Tuning a nanobody against a phage glutaredoxin

The surface this nanobody covers is a helical stretch of a Caudoviricetes glutaredoxin, together with the loop leading into it. It offers small alanines and an aromatic ring, with charged side chains nearby.

Target sequence: MDSIMSQPYKIIVYSKPACVQCNAVKKWLDERQIAYETFDVTTDDGAEGFAKITGWGYQQVPVTVVRDTESNELVEHFGGNAVTKLLGYFPKDQFPRIKK

Starting nanobody: QVQLVESGGGLVQPGGSLRLSCAASGFTFSSYVSNWYRQVPGQGLEWVTSISRKGSISYADSVKGRFTVSRDNPKSTVSLQMNSLKPEDTGVYYCMAWKPGPDLPGHWGQGTQVTVSS

Co-folded model of the target and the binder:
Amino acid sequence: MDSIMSQPYKIIVYSKPACVQCNAVKKWLDERQIAYETFDVTTDDGAEGFAKITGWGYQQVPVTVVRDTESNELVEHFGGNAVTKLLGYFPKDQFPRIKK
Amino acid sequence: QVQLVESGGGLVQPGGSLRLSCAASGFTFSSYVSNWYRQVPGQGLEWVTSISRKGSISYADSVKGRFTVSRDNPKSTVSLQMNSLKPEDTGVYYCMAWKPGPDLPGHWGQGTQVTVSS
């Protein structure tokens, strides 16, 4: 039944070290086994991500990006500790907390 | 003393080409990631392309295959070749240079106007 666990949305989390809200978003996703990519915007590898979120007007991380898995179209982006928005994409009955 | 100056903008017909240039001074350009943004009137700033310190390039989906970015570190310049221009490419194009690290505001140019119209 592995294929039924395909995510309807792809998640990208732009973050930096020592970022409490970044860690909170990542922990929320990890606890529900939701796959995501993450990029550290303070490094060369994250520099493209920093440029993109700057264009959207963000001045701080975390910035969470939601794309449709099938079409790869941008659905939404938002900043901060955005658990309420993530619940809208990943309902508890389909993505229950697995750890603690 | 830190300065980025864009040039090469203008009026062009749909399907035409322009080459923008961004000249940097007052800082060690080779240590910075270079970026192009555009601002369409009445809309927000849109990221167009980035070129890393090591030369890695990425483009917004809307410009892939039509735009080419390049950098010349000895001359402290970054260029944007824009081909197959469309009316929706109209806007003010800004150069931005940013060094990865804790200080997040980069250096911004003044912008150069690109108008694609018949």

Residues are numbered sequentially along each chain, not by an antibody scheme. At the start, the binder's framework residues Tyr37, Trp47 and Trp108 cover the target's Ala51, Lys52, Thr54 and Gly55. Binder Val33, in CDR1, rests on target Ala47, while CDR2 reaches the target's Asp44 and Glu48. CDR3 meets the target's Val41, Thr43, Ala47 and Phe50.

All structures and effects here come from computational predictions, not measurements. Each mutant is compared with its parent, the best design up to that point.

1. My read on G106Y is a probable loss in predicted affinity. The binder's Gly106, in CDR3, has no steady contact with the target, and with tyrosine there the complex cannot be placed reliably. A large ring may be hard to accommodate in the loop as it stands, but there are no contacts to test that idea against. The starting design remains the parent.

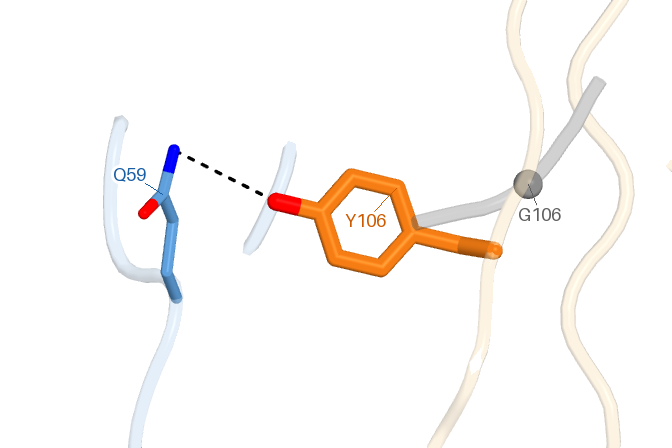
G106Y near target Gln59, with the old side chain in gray, the new one in orange and target residues in blue. Here and below, any dashes link polar atoms that lie close in one sampled model; the discussion ignores those that don't recur across predictions.

2. With S58T, the modelled interaction is undermined. The binder's Ser58, in CDR2, lies against target Glu48, and the threonine mutant has no dependable pose. Threonine keeps the hydroxyl but adds a methyl branch, which might crowd this spot. The serine stays.

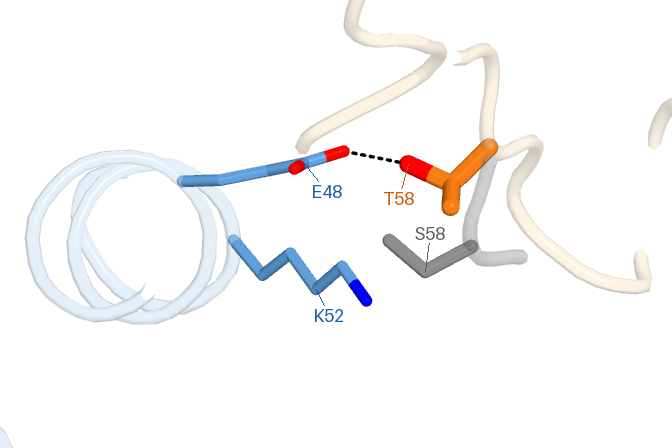
S58T beside target Glu48 and Lys52.

3. The R53M mutant is predicted to bind more weakly than the parent. In CDR2, the binder's Arg53 forms a salt bridge with target Asp44. Methionine is also long and flexible, but it has no charge to pair with a carboxylate. Losing that pairing plausibly explains why the mutant's placement becomes uncertain.

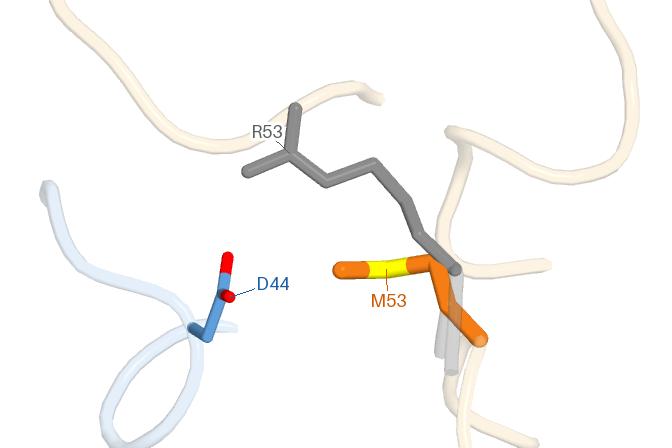
R53M next to target Asp44.

4. For R53F, the computed effect is unfavorable. An aromatic ring cannot reproduce the salt bridge to target Asp44 either, and again no trustworthy pose emerges. Two differently shaped hydrophobic replacements give the same result, which suggests that charge matters here. Arginine is retained.

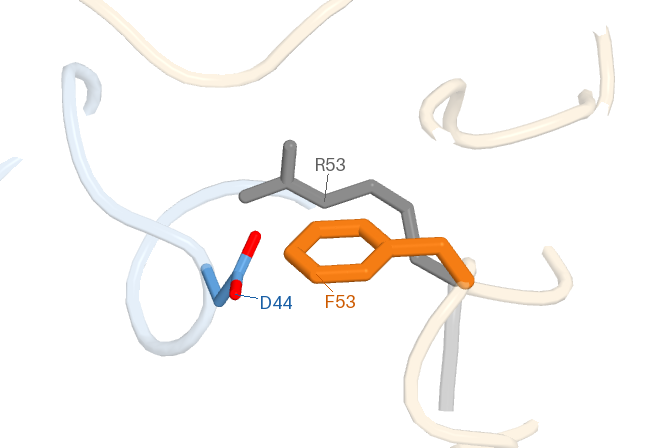
R53F laid onto the parent's pose, with target Asp44.

5. I read P100T as a likely drop in predicted affinity. The binder's Pro100, in CDR3, rests on target Thr43, whereas the threonine mutant does not settle into a reliable position. Proline restricts the backbone as well as offering a nonpolar surface, so the change may loosen the loop. It is not kept.

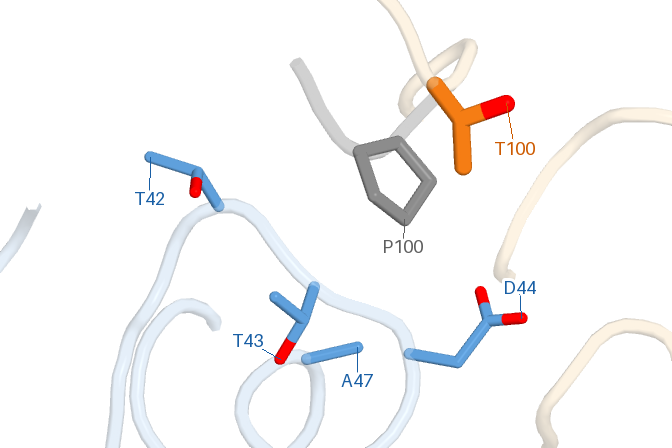
P100T laid onto the parent's pose, with target Thr42, Thr43, Asp44 and Ala47.

6. Under V33M+W98Y, the modelled interaction is greatly reinforced. Binder Val33 touches only target Ala47, while the longer Met33 also reaches Glu48. In CDR3, Trp98 lies against the target's Val41, Ala47 and Phe50; Tyr98 keeps the last two contacts and hydrogen bonds to the Val41 backbone. A flexible chain and a smaller ring may fit better around Ala47, though their contributions cannot be separated. This mutant becomes the parent.

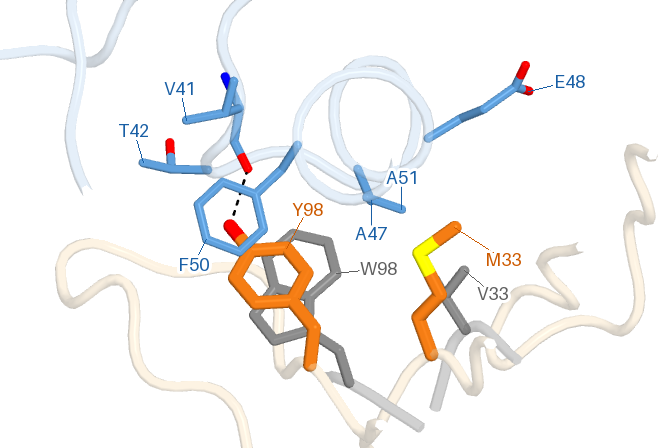
V33M+W98Y among target Val41, Thr42, Ala47, Glu48, Phe50 and Ala51.

7. Predicted binding of S31D+G101S is weaker than the parent's. Binder position 31, in CDR1, has no steady target contact as either serine or aspartate. In CDR3, the parent's Gly101 makes a backbone-to-backbone hydrogen bond with target Thr42, which Ser101 only grazes. Binder Met33 picks up target Ala51 and Pro100 picks up Thr42, while Ser58 leaves Glu48. The lost hydrogen bond is a reasonable suspect, but this pair alone cannot assign the cause. Neither change is kept.

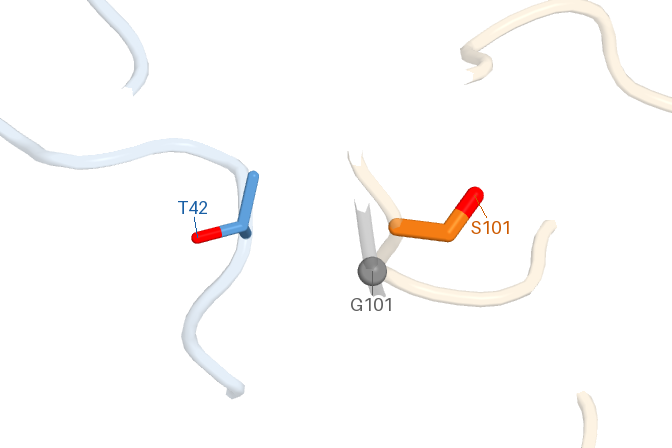
The G101S change beside target Thr42.

8. G101T+P102G is unfavorable in the model. Binder Thr101 also gives up the backbone bond to target Thr42 and merely brushes it. Next door, Pro102 makes slight contact with Thr42, and Gly102 with both Thr42 and target Lys16. Binder Leu104 gains target Gln59. Moving the glycine along by one residue apparently does not preserve the loop's fit, and the parent stands.

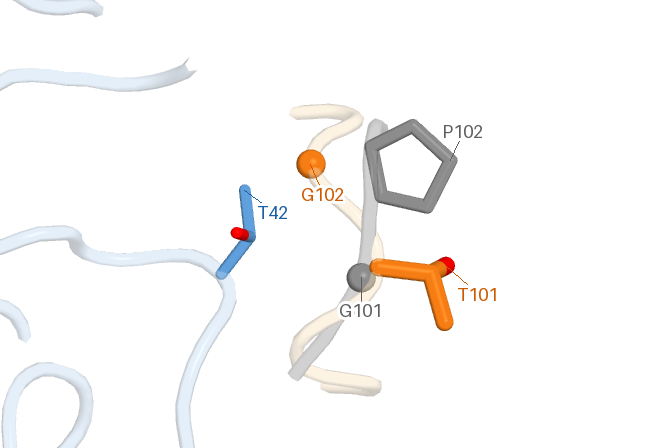
G101T+P102G near target Thr42.

9. My read on G101S alone is a probable loss in computed affinity. The backbone bond to target Thr42 again disappears, leaving faint contact with it and Val41. Binder Pro100 gains Thr42 and the Pro102 backbone bonds to target Lys16, while Ser58 loses Glu48. The serine is thus enough to do harm without S31D. Glycine, having no side chain, probably allows the close approach or backbone angles that the Thr42 bond needs, and it stays.

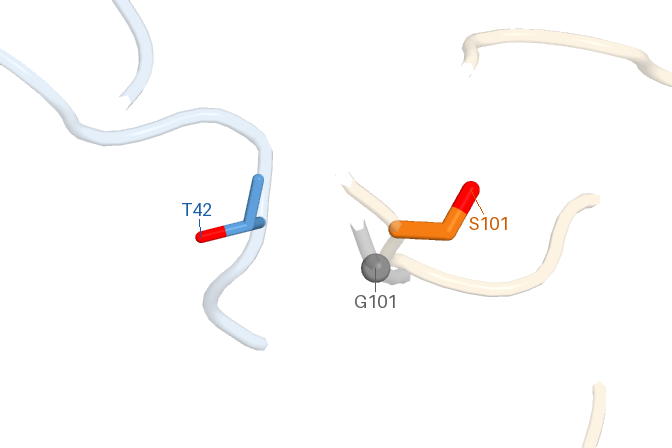
G101S with target Thr42.

10. With M33F+G101N, the predicted interaction is severely undermined. The binder's Phe33 keeps target Ala47 but touches Asp44 in place of Glu48. Asn101 loses the Thr42 backbone bond and only skims target Val41. This fits a preference for glycine at 101. A rigid ring beside an aspartate may add to the cost, but its share is unknown. Both changes are dropped.

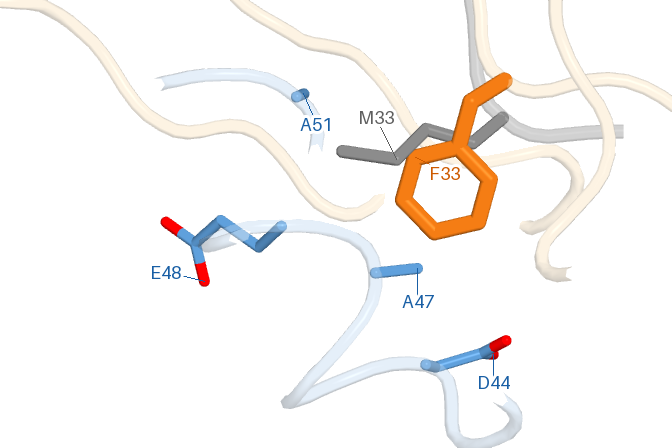
The M33F change among target Asp44, Ala47, Glu48 and Ala51.

11. G106Y, now made in the parent carrying Met33 and Tyr98, is predicted to bind more strongly than that parent. Where binder Gly106 has no steady contact, Tyr106 lies against target Phe50, although Met33 and Ser58 both lose their packing with target Glu48. The same change is unfavorable in mutant 1, so its value depends on the background. Perhaps the smaller residue at 98 leaves room for another ring near Phe50, or the complex is now better seated. This is the new parent.

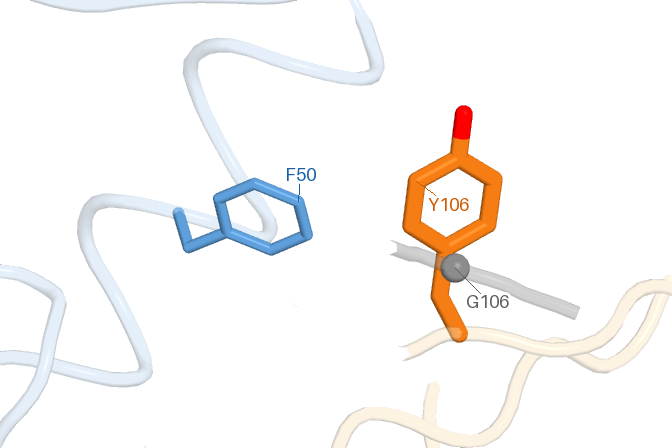
G106Y beside target Phe50.

12. For M33L+G101Y, the computed effect is strongly unfavorable. In the parent, binder Met33 covers target Ala47 and Gly101 bonds to the Thr42 backbone; the mutant cannot be positioned with any certainty. If even serine is costly at 101, tyrosine is unlikely to fit, so we learn little about leucine at 33. The parent is unchanged.

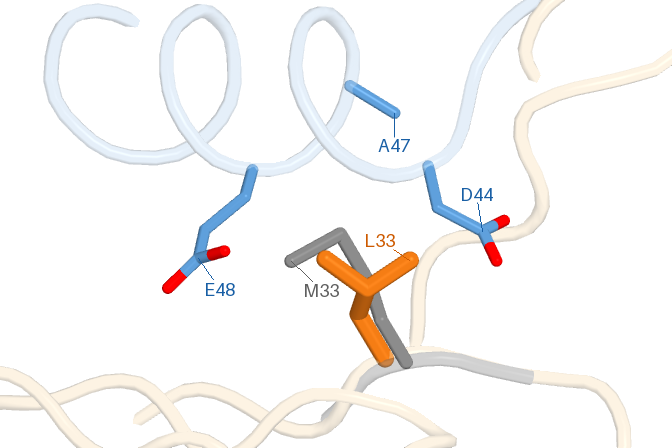
The M33L change near target Asp44, Ala47 and Glu48.

13. I read P100V+Y106F as a large loss in predicted affinity. Binder Val100 keeps proline's contacts with target Thr43 and Ala47 and adds Thr42, but neighboring Gly101 loses its backbone bond. Phe106 sits against target Thr54 and Gln59, no longer on Phe50. Binder Leu104 also trades Phe50 for Val41, and Trp47 loses target Ala51, while Met33 and Leu45 gain the target's Glu48 and Gly55 respectively. CDR3 seems to shift out of its favored fit. Either change could be responsible, and neither is kept.

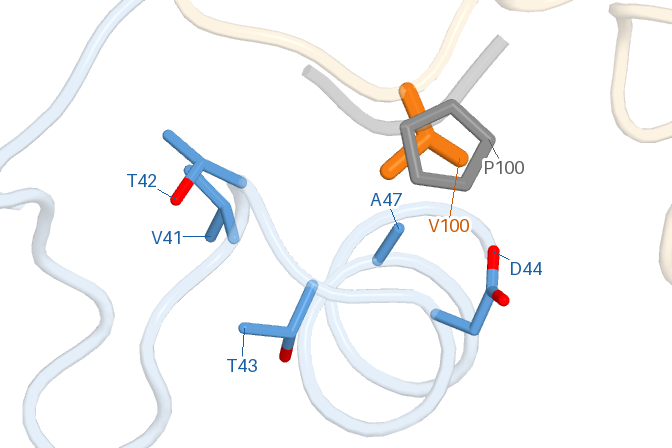
The P100V change with target Val41, Thr42, Thr43, Asp44 and Ala47.

14. With Y98E, the modelled interaction is badly undermined. The binder's Tyr98 covers target Ala47 and Phe50 and bonds to the Val41 backbone, whereas glutamate yields no credible pose. The change removes the ring and would put a charge against a nonpolar patch, where shedding water is probably costly. Tyrosine stays.

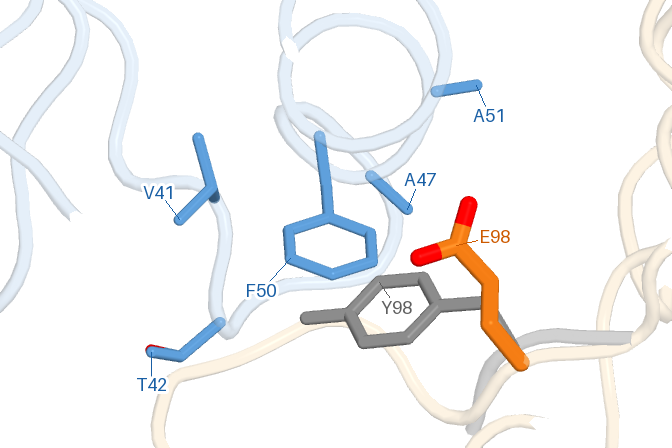
Y98E laid onto the parent's pose, with target Val41, Thr42, Ala47, Phe50 and Ala51.

15. Predicted binding of Y98F is on par with the parent's. Lacking the hydroxyl, binder Phe98 cannot bond to target Val41, but it keeps Ala47 and Phe50 and adds Ala51. Binder Met33 regains target Glu48, while Tyr37 loses its packing on Ala51, Pro100 leaves Thr43, and Lys54 loses a salt bridge to Asp44. The ring appears to matter more than the hydrogen bond. With no clear gain, the parent keeps Tyr98.

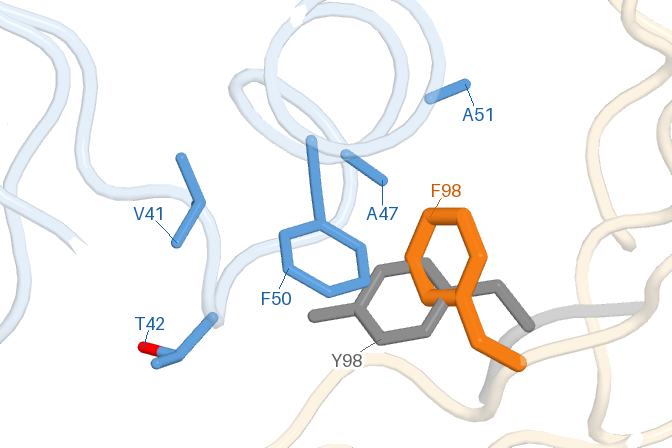
Y98F among target Val41, Thr42, Ala47, Phe50 and Ala51.

16. S50V+Y98N is highly unfavorable in the model. In CDR2, binder Ser50 just brushes target Ala51, and Val50 meets Glu48 instead. Asn98 keeps only target Phe50, giving up Ala47 and the Val41 bond. Binder Leu104 gains target Val41 and Thr42, but Pro100 loses Ala47 and Lys54 loses Asp44. The result is consistent with needing a ring at 98, although the valine may contribute. Both changes are discarded.

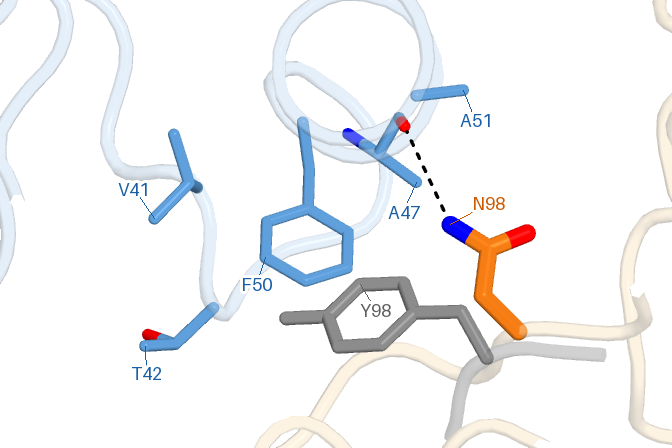
The Y98N change with target Val41, Thr42, Ala47, Phe50 and Ala51.

17. My read on S34M+L104A is a probable gain in predicted affinity. Binder position 34, in CDR1, has no steady target contact before or after, and shortening Leu104 in CDR3 removes its contact with target Phe50. Binder Met33 regains target Glu48 and Pro100 trades Ala47 for Asp44, while Lys54 loses its salt bridge to Asp44 and Ser58 its hydrogen bond to Glu48. These contacts do not explain the gain, and neither change can be credited alone. Both are carried forward.

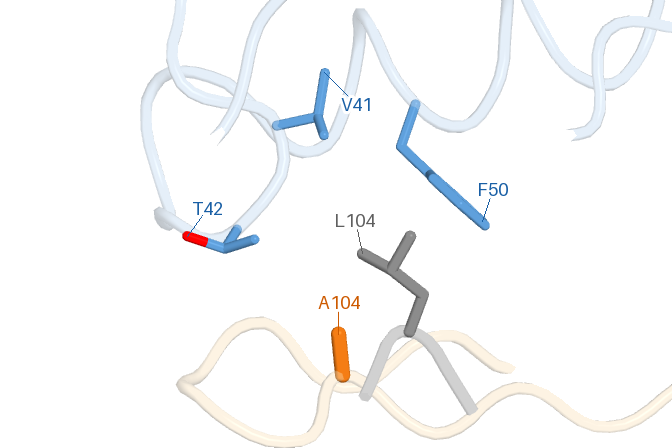
The L104A change near target Val41, Thr42 and Phe50.

This last mutant is the best design overall. It carries V33M+S34M+W98Y+L104A+G106Y, has a confidently modelled interface, and is predicted to bind far better than the starting nanobody.

Final nanobody: QVQLVESGGGLVQPGGSLRLSCAASGFTFSSYMMNWYRQVPGQGLEWVTSISRKGSISYADSVKGRFTVSRDNPKSTVSLQMNSLKPEDTGVYYCMAYKPGPDAPYHWGQGTQVTVSS

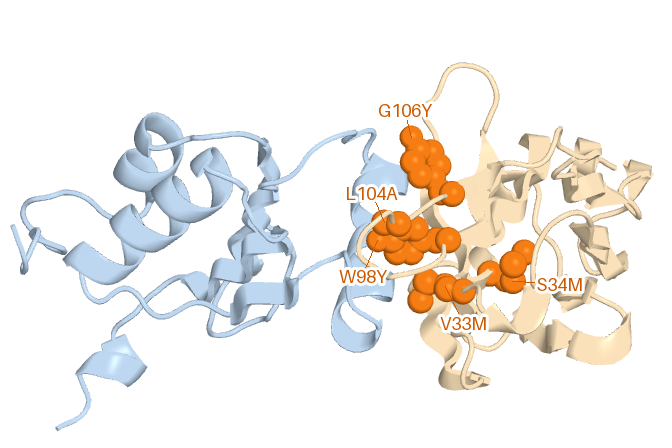
The whole final complex, with the target in pale blue, the binder in pale orange and the side chains that differ from the start as orange spheres.

The predictions favor a binder that covers the target's nonpolar Ala47 and Phe50. Binder position 98 does this best with a single aromatic ring, tyrosine or phenylalanine, alongside methionine at 33. With Met33 and Tyr98 in place, tyrosine at 106 helps, joining the binder's Met96 around Phe50. The framework's Tyr37, Trp47 and Trp108 cover the target from Ala51 to Gly55, with Tyr37 bonding to the Ala51 backbone, though these three positions are untested.

Toward the target's loop, the predictions favor binder Pro100 against Thr43, Gly101 for the backbone bond to Thr42, and a positively charged Arg53 facing Asp44. They disfavor every side chain tried at 101, hydrophobic replacements at 53, and glutamate or probably asparagine at 98. Threonine at 58 or 100 is also disfavored, at least in the starting design.